# A nanobody against ferrous iron transport protein A

The surface that the nanobody covered on ferrous iron transport protein A, from Bacillaceae, combined helices, strands and adjoining loops. It mixed hydrophobic side chains with polar and positively charged ones. All structures and binding effects described here were model predictions and should not be taken for experimental findings.

Target sequence: MLYLHELKIGESAQILDLKETHALIQARLHHLGISEACKVCMKNKLPFGGPCMIECGGQCISMRQNDLKAIRVSKI

Starting nanobody: QVQLQESGGGLVQAGGSLRLSCTASGRTDSLAAMGWFRQAPGKEREFVATVNVGFGPTDYADSVKGRFTISRDNAKNTVYLQMNSLKPEDTAVYYCAAGLIAVGRDASFYDYWGQGTQVTVSS

Residues were numbered sequentially along each chain, without an antibody numbering scheme. The binder's CDR3 lay against the target's helical residues Leu24 to Leu32 and paired its backbone with the target's strand residue Ser62. CDR2 covered neighbouring strands, and CDR1 reached the target's Arg64. Each mutant was made from, and compared with, the template, meaning the best design up to that point.

## CDR3 and the rim of the site

The predicted change in binding for Asp29Val + Ser108Ala was a decrease. Asp29 had only grazed the target's Arg64, while Ser108 had formed a backbone hydrogen bond to the target's Arg28. Both edits removed polar groups near arginines, but the mutant had no reliable pose from which to read a cause.

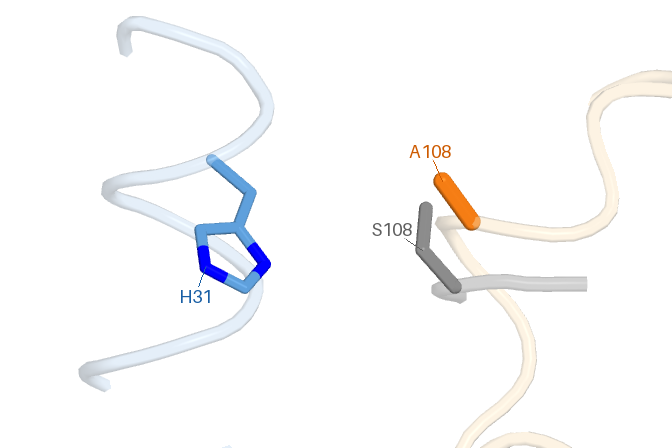
Ser108Ala near the target's His31, with the old side chain gray, the new one orange and target residues blue. The close-ups each come from a single predicted structure, whose polar contacts are dashed; the description keeps to bonds found in a majority of the models.

Ala102Tyr + Phe109Leu improved predicted binding and became the template. Tyr102 kept the backbone pairing with the target's Ser62, and Leu109 covered the target's His31 and Leu32 as phenylalanine had, so that patch apparently needed no aromatic ring. The binder's Asp111 lost its packing on the target's Arg28. These contacts did not explain the gain.

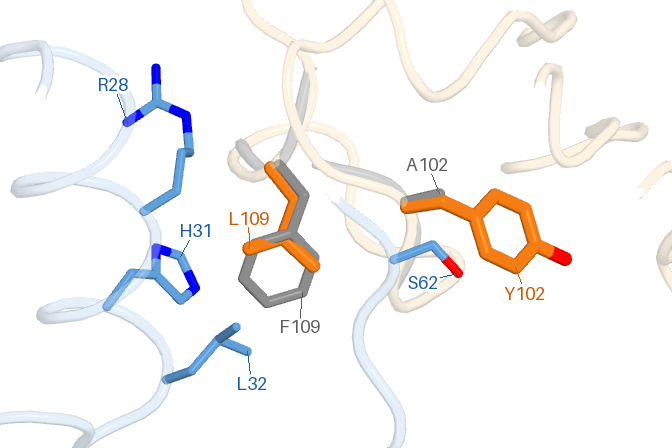
Phe109Leu and Ala102Tyr with the target's Arg28, His31, Leu32 and Ser62.

Tyr102Leu + Tyr110Arg was predicted to be strongly affinity-lowering, and could not be placed on the target with confidence. Tyr110 had lightly touched the target's Arg28, so an arginine there may have met charge repulsion, although the edit at the strand-pairing position 102 could equally have mattered.

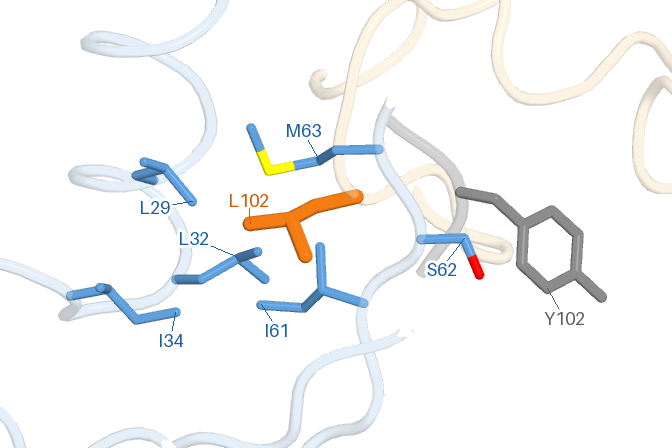
Tyr102Leu, superimposed on the template's pose, with the target's Leu32, Ile61, Ser62 and Met63.

In the model, Tyr102Gln + Val103Leu was a large loss for binding, again without a dependable pose. The template's Val103 had rested on the target's Leu32 and Ile61. A longer leucine may have crowded that spot and disturbed the adjacent backbone pairing, but its effect was inseparable from that of Gln102.

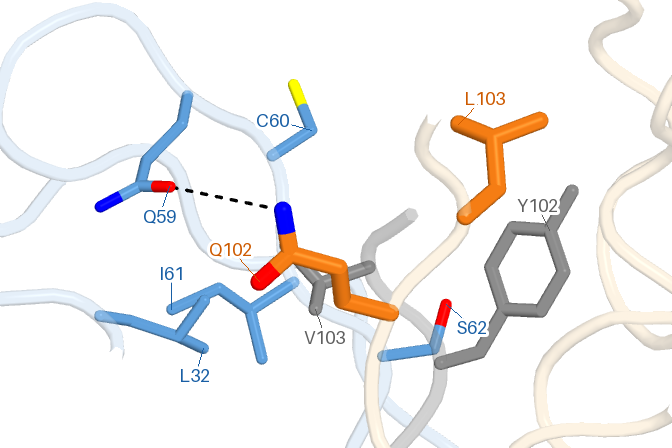
Tyr102Gln and Val103Leu beside the target's Leu32, Ile61 and Ser62.

## The strands around the target's Ser62

For Asn52Asp, computed binding increased, and the edit was carried forward. Both side chains hydrogen-bonded to the target's Ser62. A carboxylate can accept a strong hydrogen bond from a hydroxyl, which may have helped, though no new contact appeared.

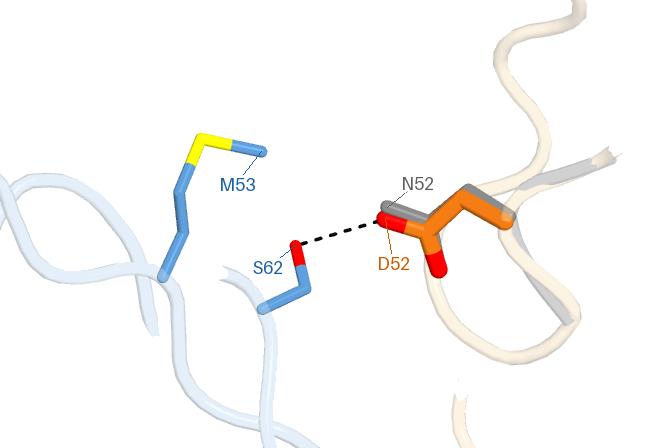
Asn52Asp with the target's Met53 and Ser62.

Asp52Ser + Asp111Glu greatly worsened predicted binding. The shorter Ser52 hardly reached the target's Ser62, and the hydrogen bond disappeared. Glu111 kept the salt bridge to the target's Arg28 but left the target's Leu24. The binder's Leu100 also lost the target's His22, and Ser108 lost its bond to Arg28, although Ile101 gained the target's Leu29. Side-chain length may have mattered at either position.

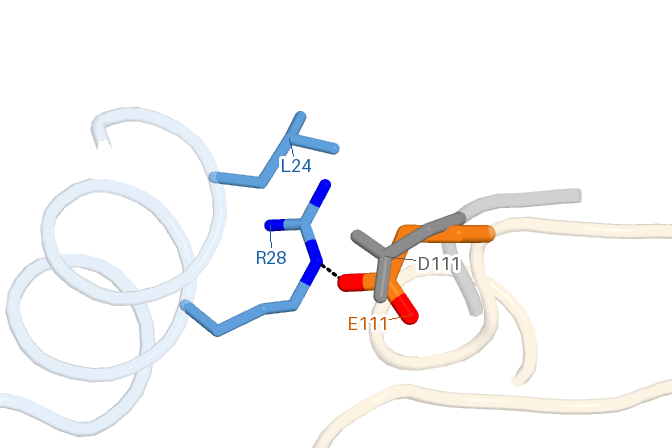
Asp111Glu with the target's Leu24 and Arg28.

Phe55Ile + Asp106Lys was modelled as sharply affinity-lowering. Phe55 had spread across the target's Asn44, Leu46, Pro51, Cys52, Met53 and Ser62, whereas isoleucine reached only Leu46, Pro51 and Met53. Lys106 gave up a marginal contact with the target's His31. Losing the broad ring seemed the likelier cause, though the charge reversal could have contributed.

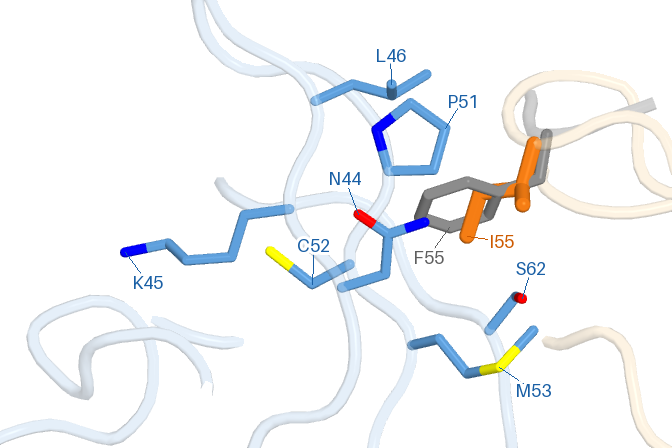
Phe55Ile against the target's Asn44, Leu46, Pro51, Cys52, Met53 and Ser62.

By the prediction, Ala32Asn + Val103Ala was a gain for binding, and it became the template. Asn32 in CDR1 settled against the target's Ser62 and Met63, which alanine had only brushed. The smaller Ala103 still met the target's Leu32 and Ile61. Together the edits apparently outweighed the loss of the binder's Leu31 backbone bond to the target's Arg64, and of contacts from Ser108 and Leu109 to the target's His31.

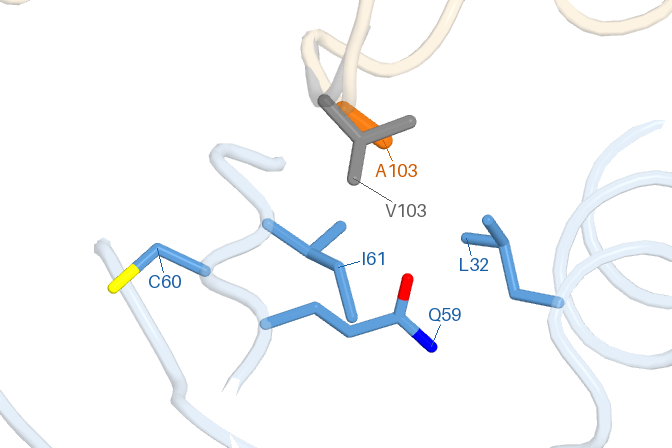
Val103Ala with the target's Leu32, Gln59, Cys60 and Ile61.

## The helical patch and neighbouring polar contacts

The expected change for Leu100Tyr + Tyr102Arg was a steep decrease in binding, and no trustworthy pose emerged. Leu100 had nestled against the target's Leu24 and Ile25, where a rigid ring might fit poorly. Arg102 also brought positive charge to an arginine-bearing surface, so either edit could have been responsible.

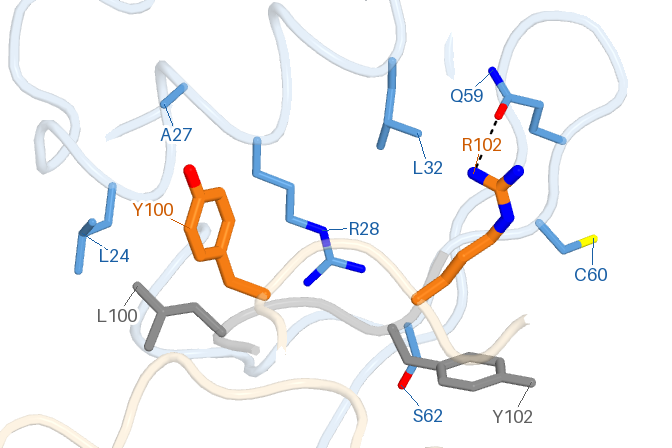
Leu100Tyr and Tyr102Arg near the target's Leu24, Arg28, Leu32 and Ser62.

Ala33Gly + Leu100Met improved modelled binding, and both edits were kept. Met100 held the target's Leu24 and Ile25 and added His22, as might suit a long, flexible chain. The binder's Asp29 gained a salt bridge to the target's Arg64, and Ala103 a backbone hydrogen bond to the target's Gln59. Position 33 made no lasting contact before or after, but glycine could have helped indirectly by letting CDR1 adjust.

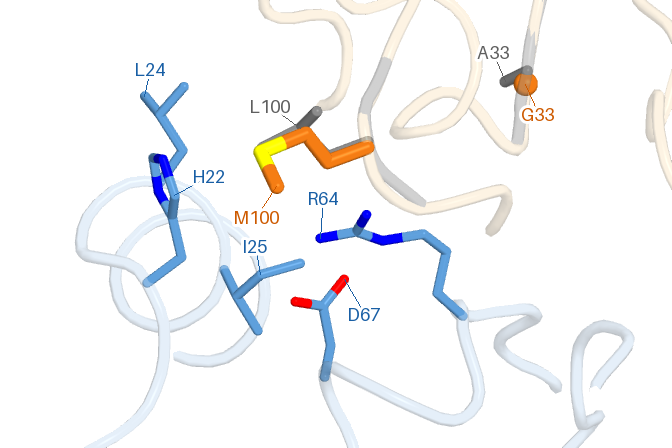
Leu100Met and Ala33Gly with the target's His22, Leu24, Ile25 and Arg64.

Met100Pro + Tyr110Phe was predicted to be markedly affinity-lowering. Proline retained the target's Leu24 and Ile25 but not His22, and Phe110 lost tyrosine's faint contact with the target's Arg28. The binder's Ile101 shifted from the target's Ile61 to Leu29, and the links to Arg64 and Gln59 vanished. Proline's constrained backbone may have repositioned CDR3.

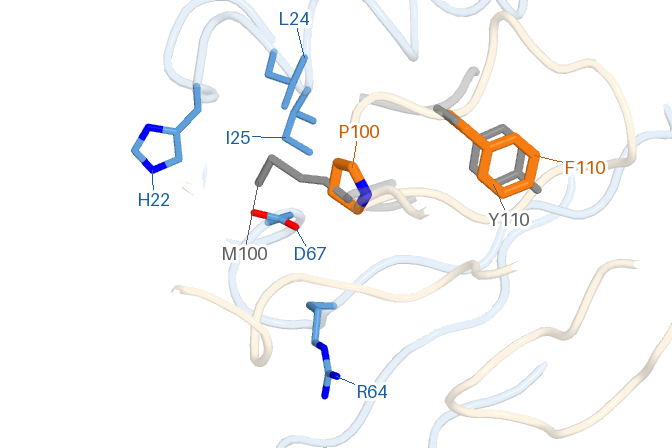
Met100Pro and Tyr110Phe with the target's His22, Leu24, Ile25 and Arg64.

In the model, the reversion Asp52Asn made little difference to binding, and the template kept aspartate. The hydrogen bond to the target's Ser62 survived, although Ala103 lost its bond to the target's Gln59. Aspartate's earlier advantage therefore seemed to depend on the surrounding sequence.

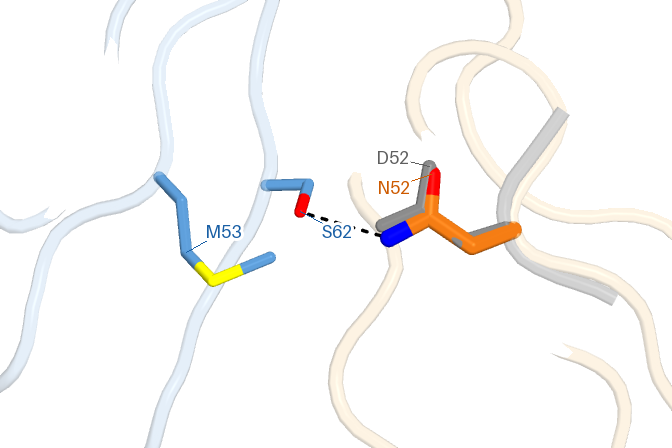
Asp52Asn with the target's Met53 and Ser62.

For Met100Tyr, predicted binding fell steeply. Tyrosine touched only the target's Leu24, abandoning His22 and Ile25, and the binder's links through Asp29 to Arg64, Ala103 to Gln59 and Ser108 to Arg28 all broke. New contacts from the binder's Ser30, Ala103 and Asp106 did not compensate. This single edit suggested that the ring fitted badly enough to disturb the wider interface.

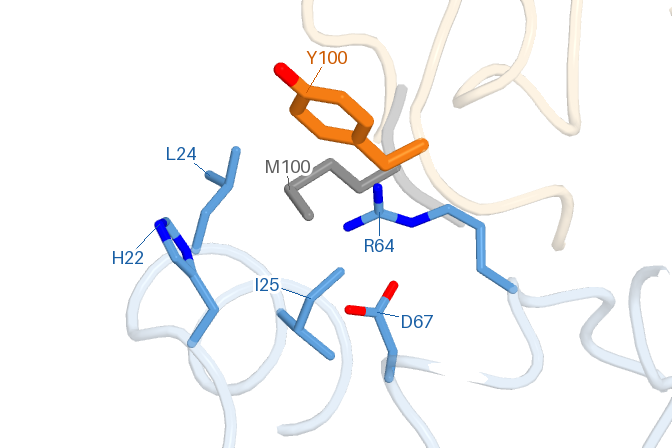
Met100Tyr with the target's His22, Leu24, Ile25 and Arg64.

## The outer loops and the hydrophobic centre

Asp29Gln left computed binding about the same and was not adopted. A backbone hydrogen bond to the target's Arg64 replaced the salt bridge, suggesting that a negative charge was dispensable here.

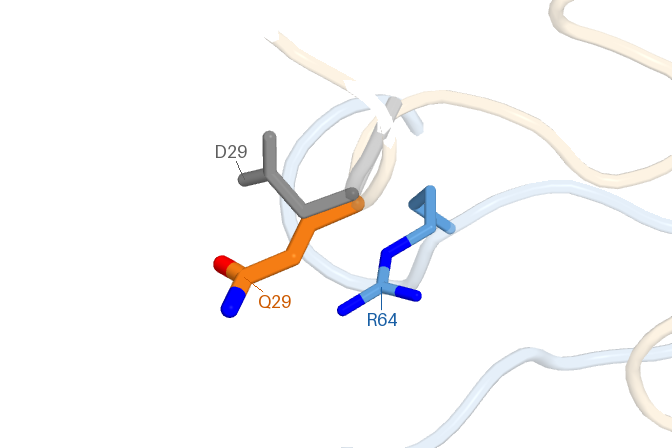
Asp29Gln with the target's Arg64.

Gly54Lys + Phe55Leu was modelled as severely affinity-lowering. Lys54 leaned on the target's Pro51, which glycine had merely skimmed, and Ala103 gained packing on the target's Ile61. Leu55, however, covered only the target's Leu46 and Pro51. Like isoleucine, it seemed a poor substitute for the flat ring, though losing glycine's backbone freedom may also have hurt.

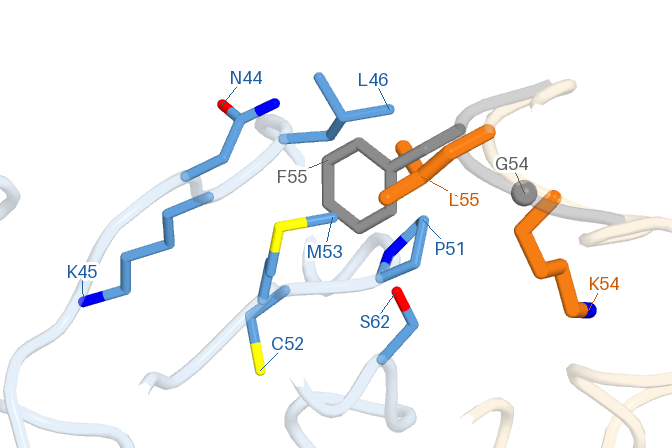
Phe55Leu and Gly54Lys against the target's Asn44, Leu46, Pro51 and Met53.

By the prediction, Ile101Leu was essentially neutral for binding, and the template stood. Leucine kept the target's Arg28, Ile61 and Met63 and added Ile25 and Leu29, while Ala103 gained packing on Ile61. Extra contacts did not by themselves make a better design.

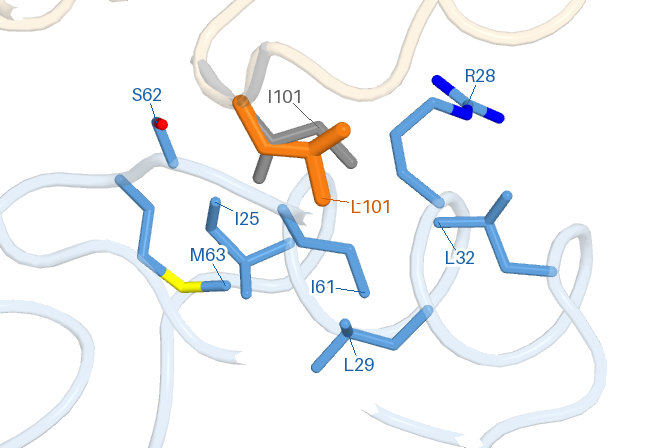
Ile101Leu among the target's Ile25, Arg28, Leu29, Ile61 and Met63.

## What the target favored

The best design carried Ala32Asn + Ala33Gly + Asn52Asp + Leu100Met + Ala102Tyr + Val103Ala + Phe109Leu. It was predicted to bind far better than the starting nanobody, with a confidently modelled interface.

Final nanobody: QVQLQESGGGLVQAGGSLRLSCTASGRTDSLNGMGWFRQAPGKEREFVATVDVGFGPTDYADSVKGRFTISRDNAKNTVYLQMNSLKPEDTAVYYCAAGMIYAGRDASLYDYWGQGTQVTVSS

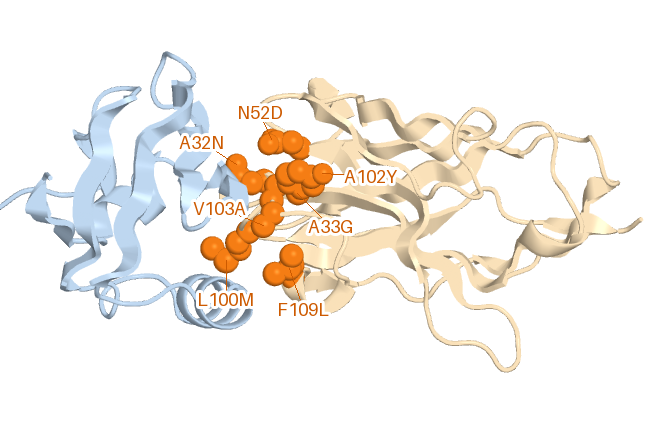
The final complex, with the target pale blue, the binder pale orange and side chains that differ from the start as orange spheres.

The predictions favored a broad aromatic ring at binder position 55 over the target's strands, a flexible hydrophobic chain at 100 against the target's His22, Leu24 and Ile25, and isoleucine or leucine at 101. Around the target's Ser62, they favored aspartate or asparagine at 52 and backbone pairing from 102. Tyr102, Leu109, Asn32, Ala103 and Gly33 belonged to the preferred combination, though none was tested alone. The binder's Asp111 and Ser108 held the target's Arg28, while either aspartate or glutamine at 29 could engage the target's Arg64.

The clearest edit to avoid was tyrosine at 100. Paired edits also argued against proline there, aliphatic residues at 55, serine at 52, and exchanging Tyr102 for leucine, glutamine or arginine. Every mutant that added lysine or arginine was predicted to bind far worse, although each carried a second edit that could have been the cause.